The starting design is a 64-residue minibinder that lies along dynein axonemal light chain 1 from Stramenopiles, pairing backbone to backbone with its target.

Target: MKKLRILSLGRNQIKKIEKLDDVSDTLEELWISYNVVATLDGLSGLTNLTTLYVSNNLIKSWDELDKLANLPKLRDVLFVGNPIYENMSKEEQRLNVLKRIPKVAKIDGDMVKQTERDAAMGQ

Starting design: MNFSSEEDRIEIENVPDIIDSIKVVIDGDDVTLYLYVEKGTYVFVAKLKDGKYLKLISRKYIPN

The binder's second strand runs beside target I6 to S8, the following loop meets target R11 to K15, and the third strand continues past target K19 toward target K3. All structures and binding effects here are computed, not measured. Below, residues are the binder's unless marked as the target's.

Q: The first step makes I12T, D29Q and V31Y. I12 rests on target L9, while D29 and V31 graze target K3 and L4. Does this hurt or help predicted binding?

A: It hurts greatly, and no reliable pose emerges. A polar threonine or bulky tyrosine may suit the target's leucines poorly, but neither is tested alone.

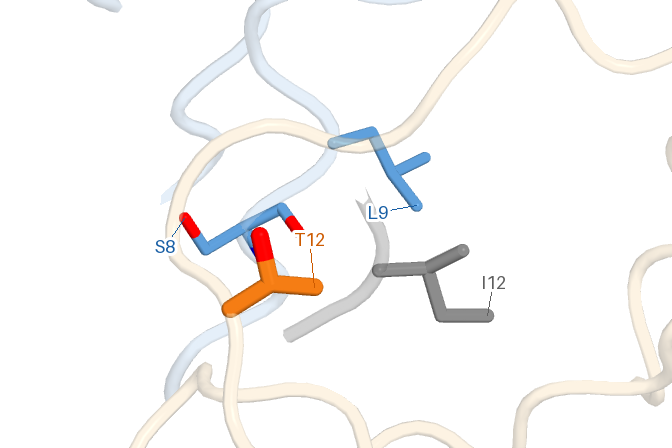
I12T overlaid on the earlier pose, with the old side chain gray, the new one orange and target S8 and L9 blue. Each close-up shows one of several predicted models, with close polar atoms joined by dashes; the text counts only contacts that most of the models share.

Q: Next come S21H, I22V and D29Y. I22 leans on target I14, while S21 and D29 brush target K16 and K3. Is binding compromised?

A: Yes, predicted binding suffers severely. With no dependable pose, contacts cannot explain why.

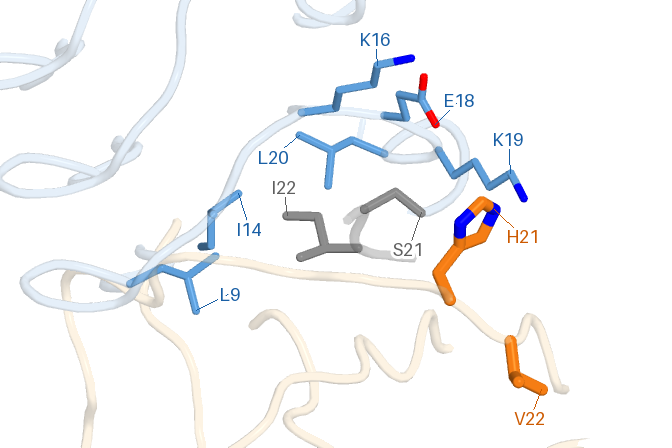
I22V and S21H overlaid on the earlier pose, near target I14, K16 and E18.

Q: I10 contacts target L4 and L7, S21 skims target K16, and L48 meets target K3. Do I10F, S21D and L48E improve or worsen predicted binding?

A: Neither; they look neutral, and the baseline stays. F10 keeps its backbone bonds but loses target L7, E48 leaves target K3, and I12 loses target L9. D21 gains target K16 and K19 and bonds to target E18's backbone despite their like charges. Gains may offset losses.

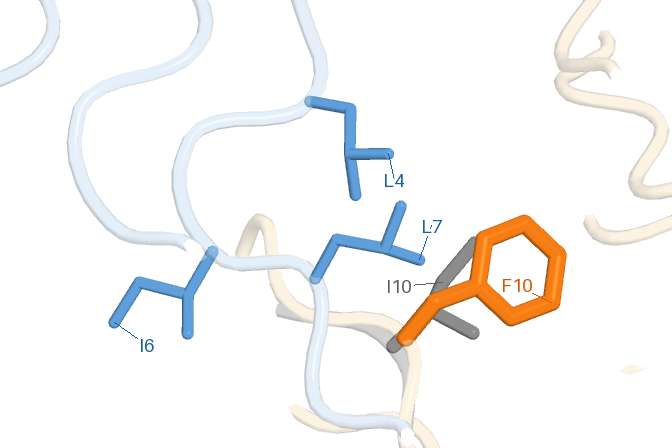
I10F beside target L4, I6 and L7.

Q: I19 nestles against target N12 and I14, D20 forms a salt bridge with target K15, and D29 grazes target K3. Do I19L, D20E and D29E make a stronger binder or a weaker one?

A: A much weaker one is predicted, with no settled pose. These changes preserve chemical character, so side-chain shape and length probably matter.

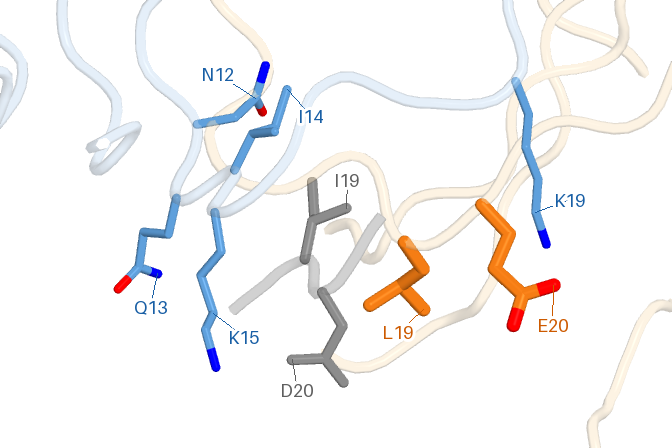
I19L and D20E overlaid on the earlier pose, near target N12, I14 and K15.

Q: D8 packs against target R5 in a salt bridge, and V31 just reaches target L4. What is expected of D8G and V31I?

A: Binding likely improves, and this becomes the baseline. G8 gives up the salt bridge but retains backbone bonds to target R5 and I6. The longer I31 now rests on target L4, a hydrophobic contact that may contribute, as may glycine's flexibility.

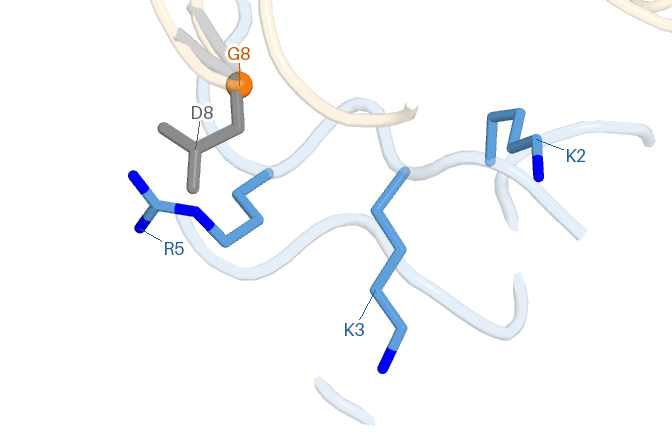
D8G beside target K2, K3 and R5.

Q: E13 lightly touches target G10 to N12, and S21 skims target K16 and E18. Do E13P and S21G hurt or help predicted binding?

A: They hurt badly. I12 and N14 lose hydrogen bonds to target N12, and N14 also loses its bond to target R11. Proline's rigid ring may bend the neighboring backbone out of line.

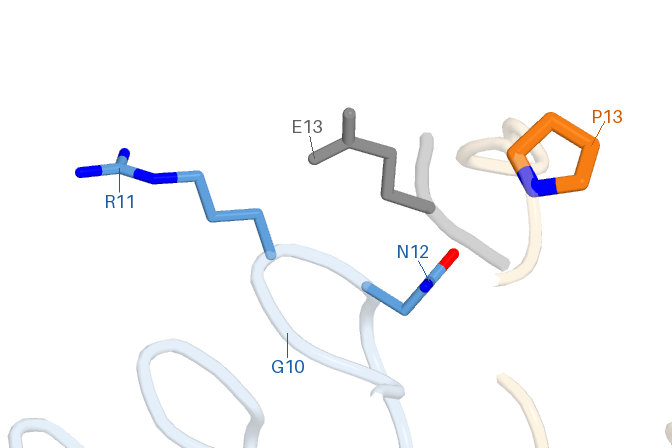
E13P beside target G10, R11 and N12.

Q: E11 lies against target S8, while S5 and K55 make no lasting target contact. Do S5A, E11M and K55E compromise binding?

A: No, predicted binding strengthens, and all three join the baseline. M11 still lies against target S8. An uncharged side chain may sit more comfortably there, but the contacts leave the gain unexplained.

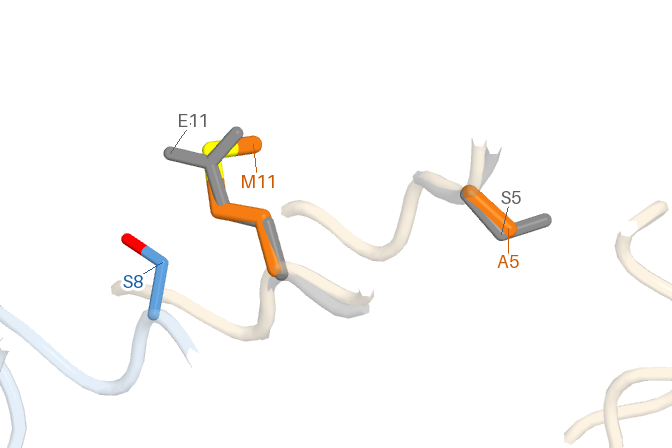
E11M and S5A, with target S8.

Q: M11 covers target S8, I19 meets target N12 and I14, and S21 brushes target K16 and E18. Do M11N, I19W and S21N improve or worsen predicted binding?

A: They worsen it sharply, leaving the pose uncertain. Tryptophan may be too large for isoleucine's place, though either asparagine could share the blame.

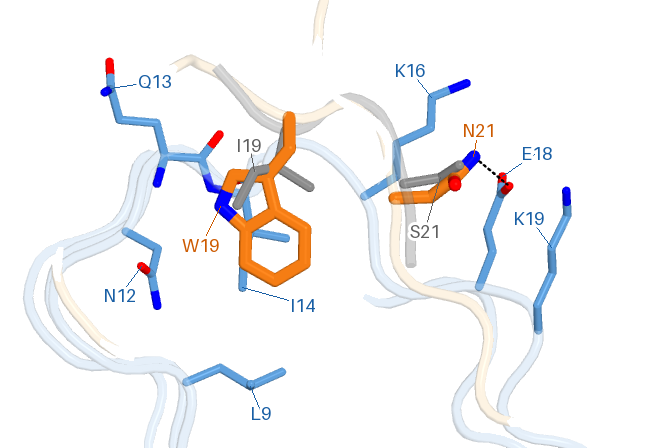
I19W and S21N near target N12, I14 and K16.

Q: E13 grazes target G10 to N12, and P16 grazes target Q13. Do E13P and P16K give a stronger binder or a weaker one?

A: A far weaker one is predicted. K16's backbone bonds to target Q13, but the bonds from I12 and N14 to target R11 and N12 vanish again. The same loss with a different companion change implicates E13P.

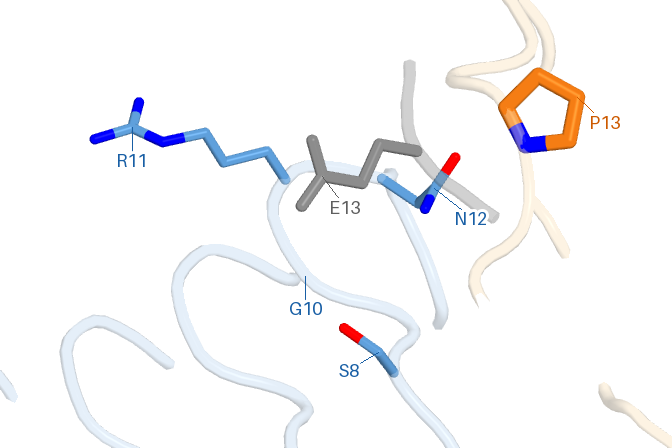
E13P near target S8, G10, R11 and N12.

Q: I12 rests on target L9, while E7 and D17 scarcely reach target R5 and Q13. What is expected of E7R, I12V and D17S?

A: Binding is likely impaired. The shorter V12 keeps its backbone bonds but loses target L9. That contact also disappears in the neutral I10F step, so other effects may count, perhaps repulsion between R7 and target R5.

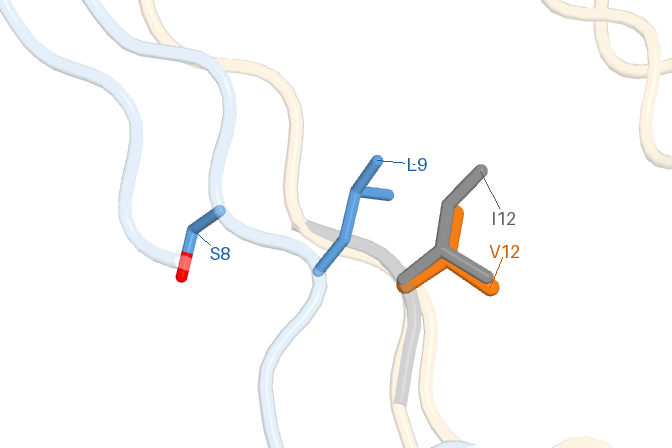
I12V beside target S8 and L9.

Q: G8 pairs with the backbone of target R5 and I6, E13 skims target G10 to N12, and L54 brushes target K3 and L4. Do G8S, E13L and L54Q hurt or help predicted binding?

A: They hurt greatly. S8 adds packing against target R5, but Q54 has no stable contact, and both G28 and I31 lose target K3. Loosening that end of the interface is a plausible cause.

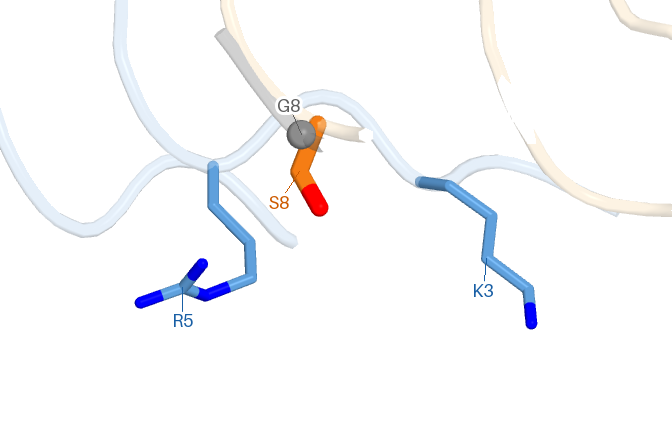
G8S beside target K3 and R5.

Q: I12 contacts target L9, I18 lies against target Q13 and K15, and G28's backbone bonds to target K3. Do I12L, I18L and G28N compromise binding?

A: Yes, the predicted loss is large. L18 keeps its contacts and I22 picks up target L9 as L12 loses it, but N28 and I31 let go of target K3. The loop may need a backbone shape that glycine adopts easily.

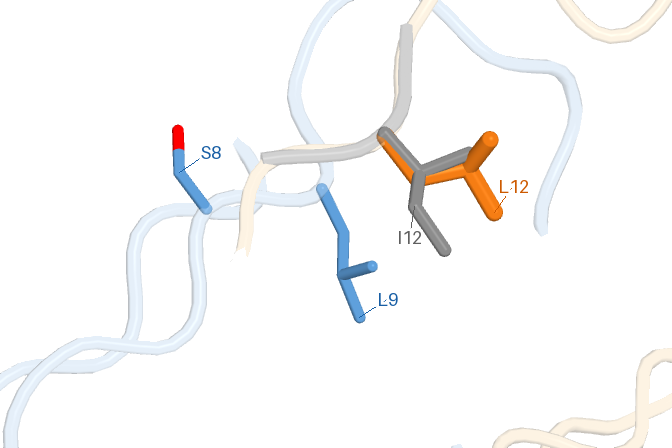
I12L beside target S8 and L9.

Q: I10 sits against target L4 and L7, D17 grazes target Q13, and G28 bonds to target K3. Do I10F, D17N and G28Y improve or worsen predicted binding?

A: They worsen it greatly. F10 loses both leucines, I12 loses target L9, and Y28 trades its hydrogen bond for a faint touch on target M1. Since I10F is tolerated in other company, suspicion leans toward G28Y.

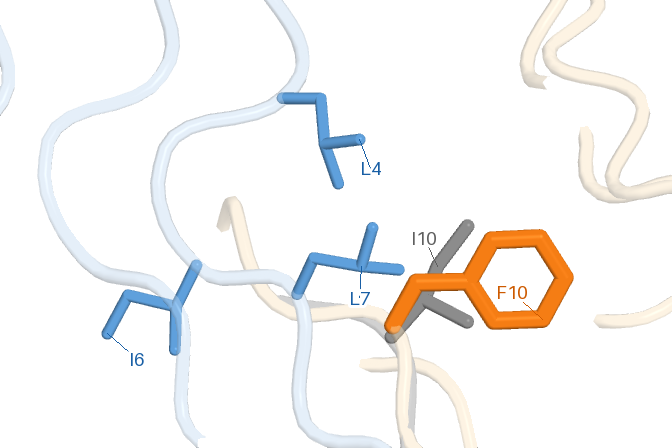
I10F near target L4, I6 and L7.

Q: S21 has only glancing contact with target K16 and E18, L33 with target L7, and L54 with target K3 and L4. Do S21I, L33A and L54I make a stronger binder or a weaker one?

A: A much weaker one is predicted. I21 gains target K19, but A33 and I54 lack steady contacts, and G28, I31 and L48 all lose target K3. The replaced leucines may support the binder's shape there.

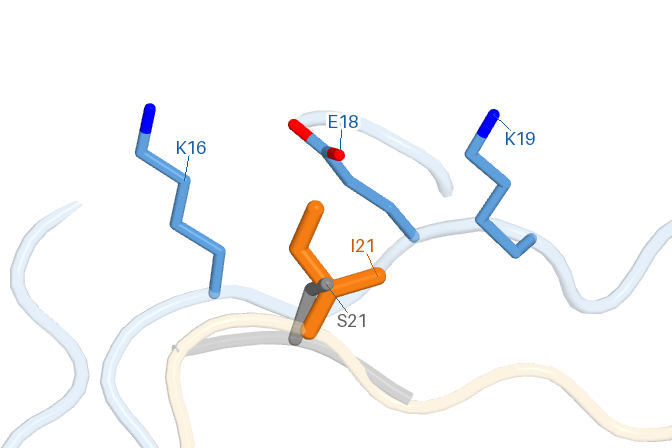
S21I beside target K16, E18 and K19.

Q: E7 brushes target R5, and K23 lies along target K19. What is expected of E7Q and K23N?

A: Binding is likely impaired, though the contacts persist and offer no explanation. Losing a negative charge near target R5 could play a part.

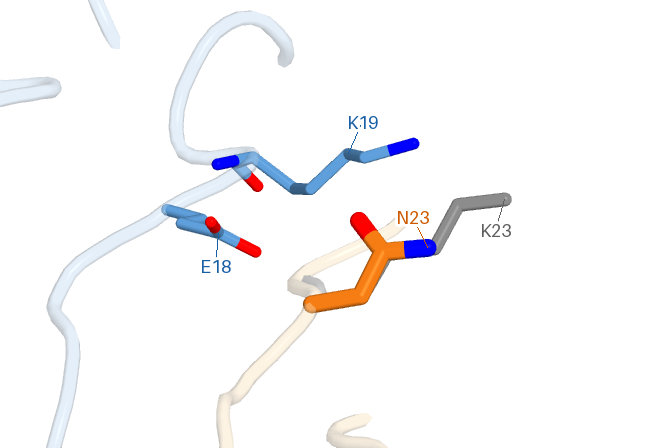
K23N beside target E18 and K19.

Q: N14's backbone bonds to target R11 and N12, I19 rests on target N12 and I14, and D20 pairs with target K15. Do N14P, I19H and D20E hurt or help predicted binding?

A: They hurt severely, and no trustworthy pose remains. Proline cannot donate a backbone hydrogen bond, histidine is more polar than isoleucine, and glutamate is longer than aspartate; any could unsettle this stretch.

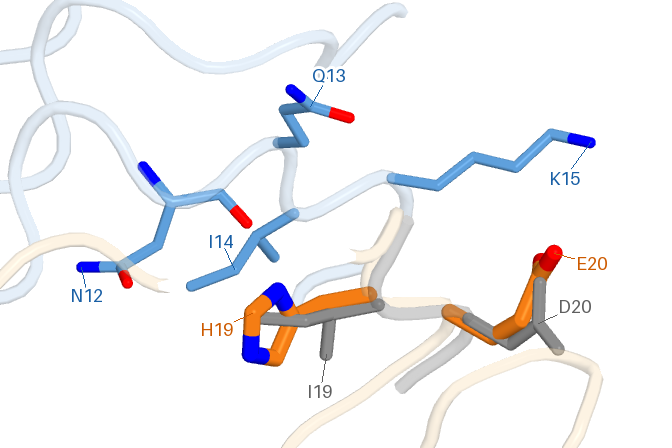
I19H and D20E overlaid on the earlier pose, near target N12, I14 and K15.

Q: M11 covers target S8, N14 bonds to target R11 and N12, and I19 contacts target N12 and I14. Do M11D, N14Q and I19V compromise binding?

A: Yes, predicted binding weakens. D11 adds a hydrogen bond to target S8 and Q14 preserves the backbone bonds, but the smaller V19 loses target N12. That lost packing, or the return of negative charge at position 11, may be responsible.

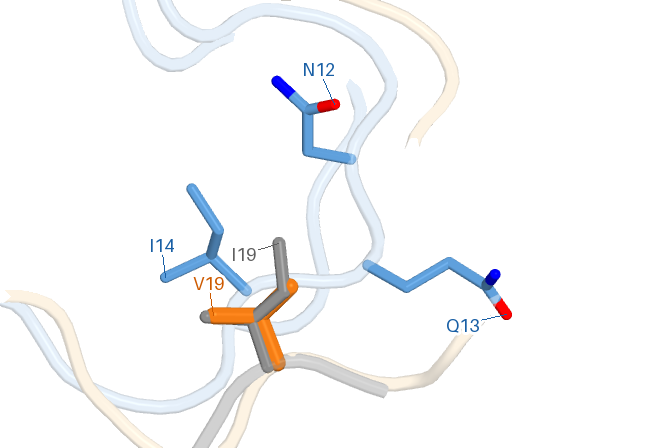
I19V beside target N12, Q13 and I14.

The best design overall carries S5A, D8G, E11M, V31I and K55E. It is predicted to bind better than the start, with a confidently modelled interface.

Final design: MNFSAEEGRIMIENVPDIIDSIKVVIDGDDITLYLYVEKGTYVFVAKLKDGKYLELISRKYIPN

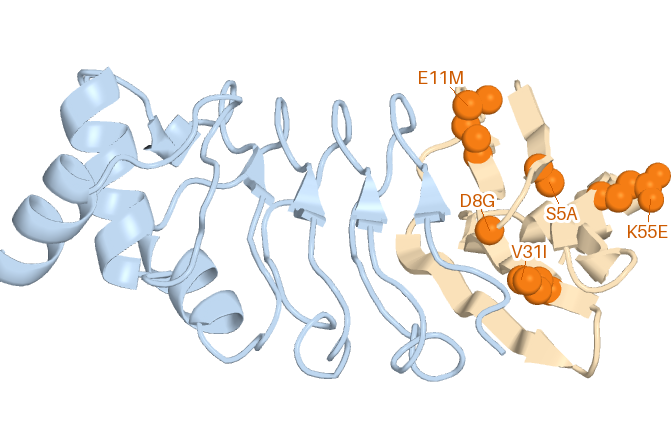
The final complex, with the target pale blue, the binder pale orange and side chains that differ from the start as orange spheres.

The predictions favor a binder whose backbone hydrogen-bonds along the target through positions 8, 10, 12, 14, 19 and 24. Branched hydrophobic side chains accompany those bonds: I10 on target L4 and L7, I12 on target L9, I19 on target N12 and I14, and V24 on target L20. D20 supplies a short acidic partner for target K15, while G28, I31 and L48 hold target K3. Glycine at 8, isoleucine at 31 and methionine at 11 are favored, though only tested in combinations.

The predictions argue most clearly against proline at 13 and against changes that pull G28 and I31 away from target K3. Every step replacing I12, I19, D20 or G28 also fares worse, even with similar side chains, so these are best kept, although none is changed alone.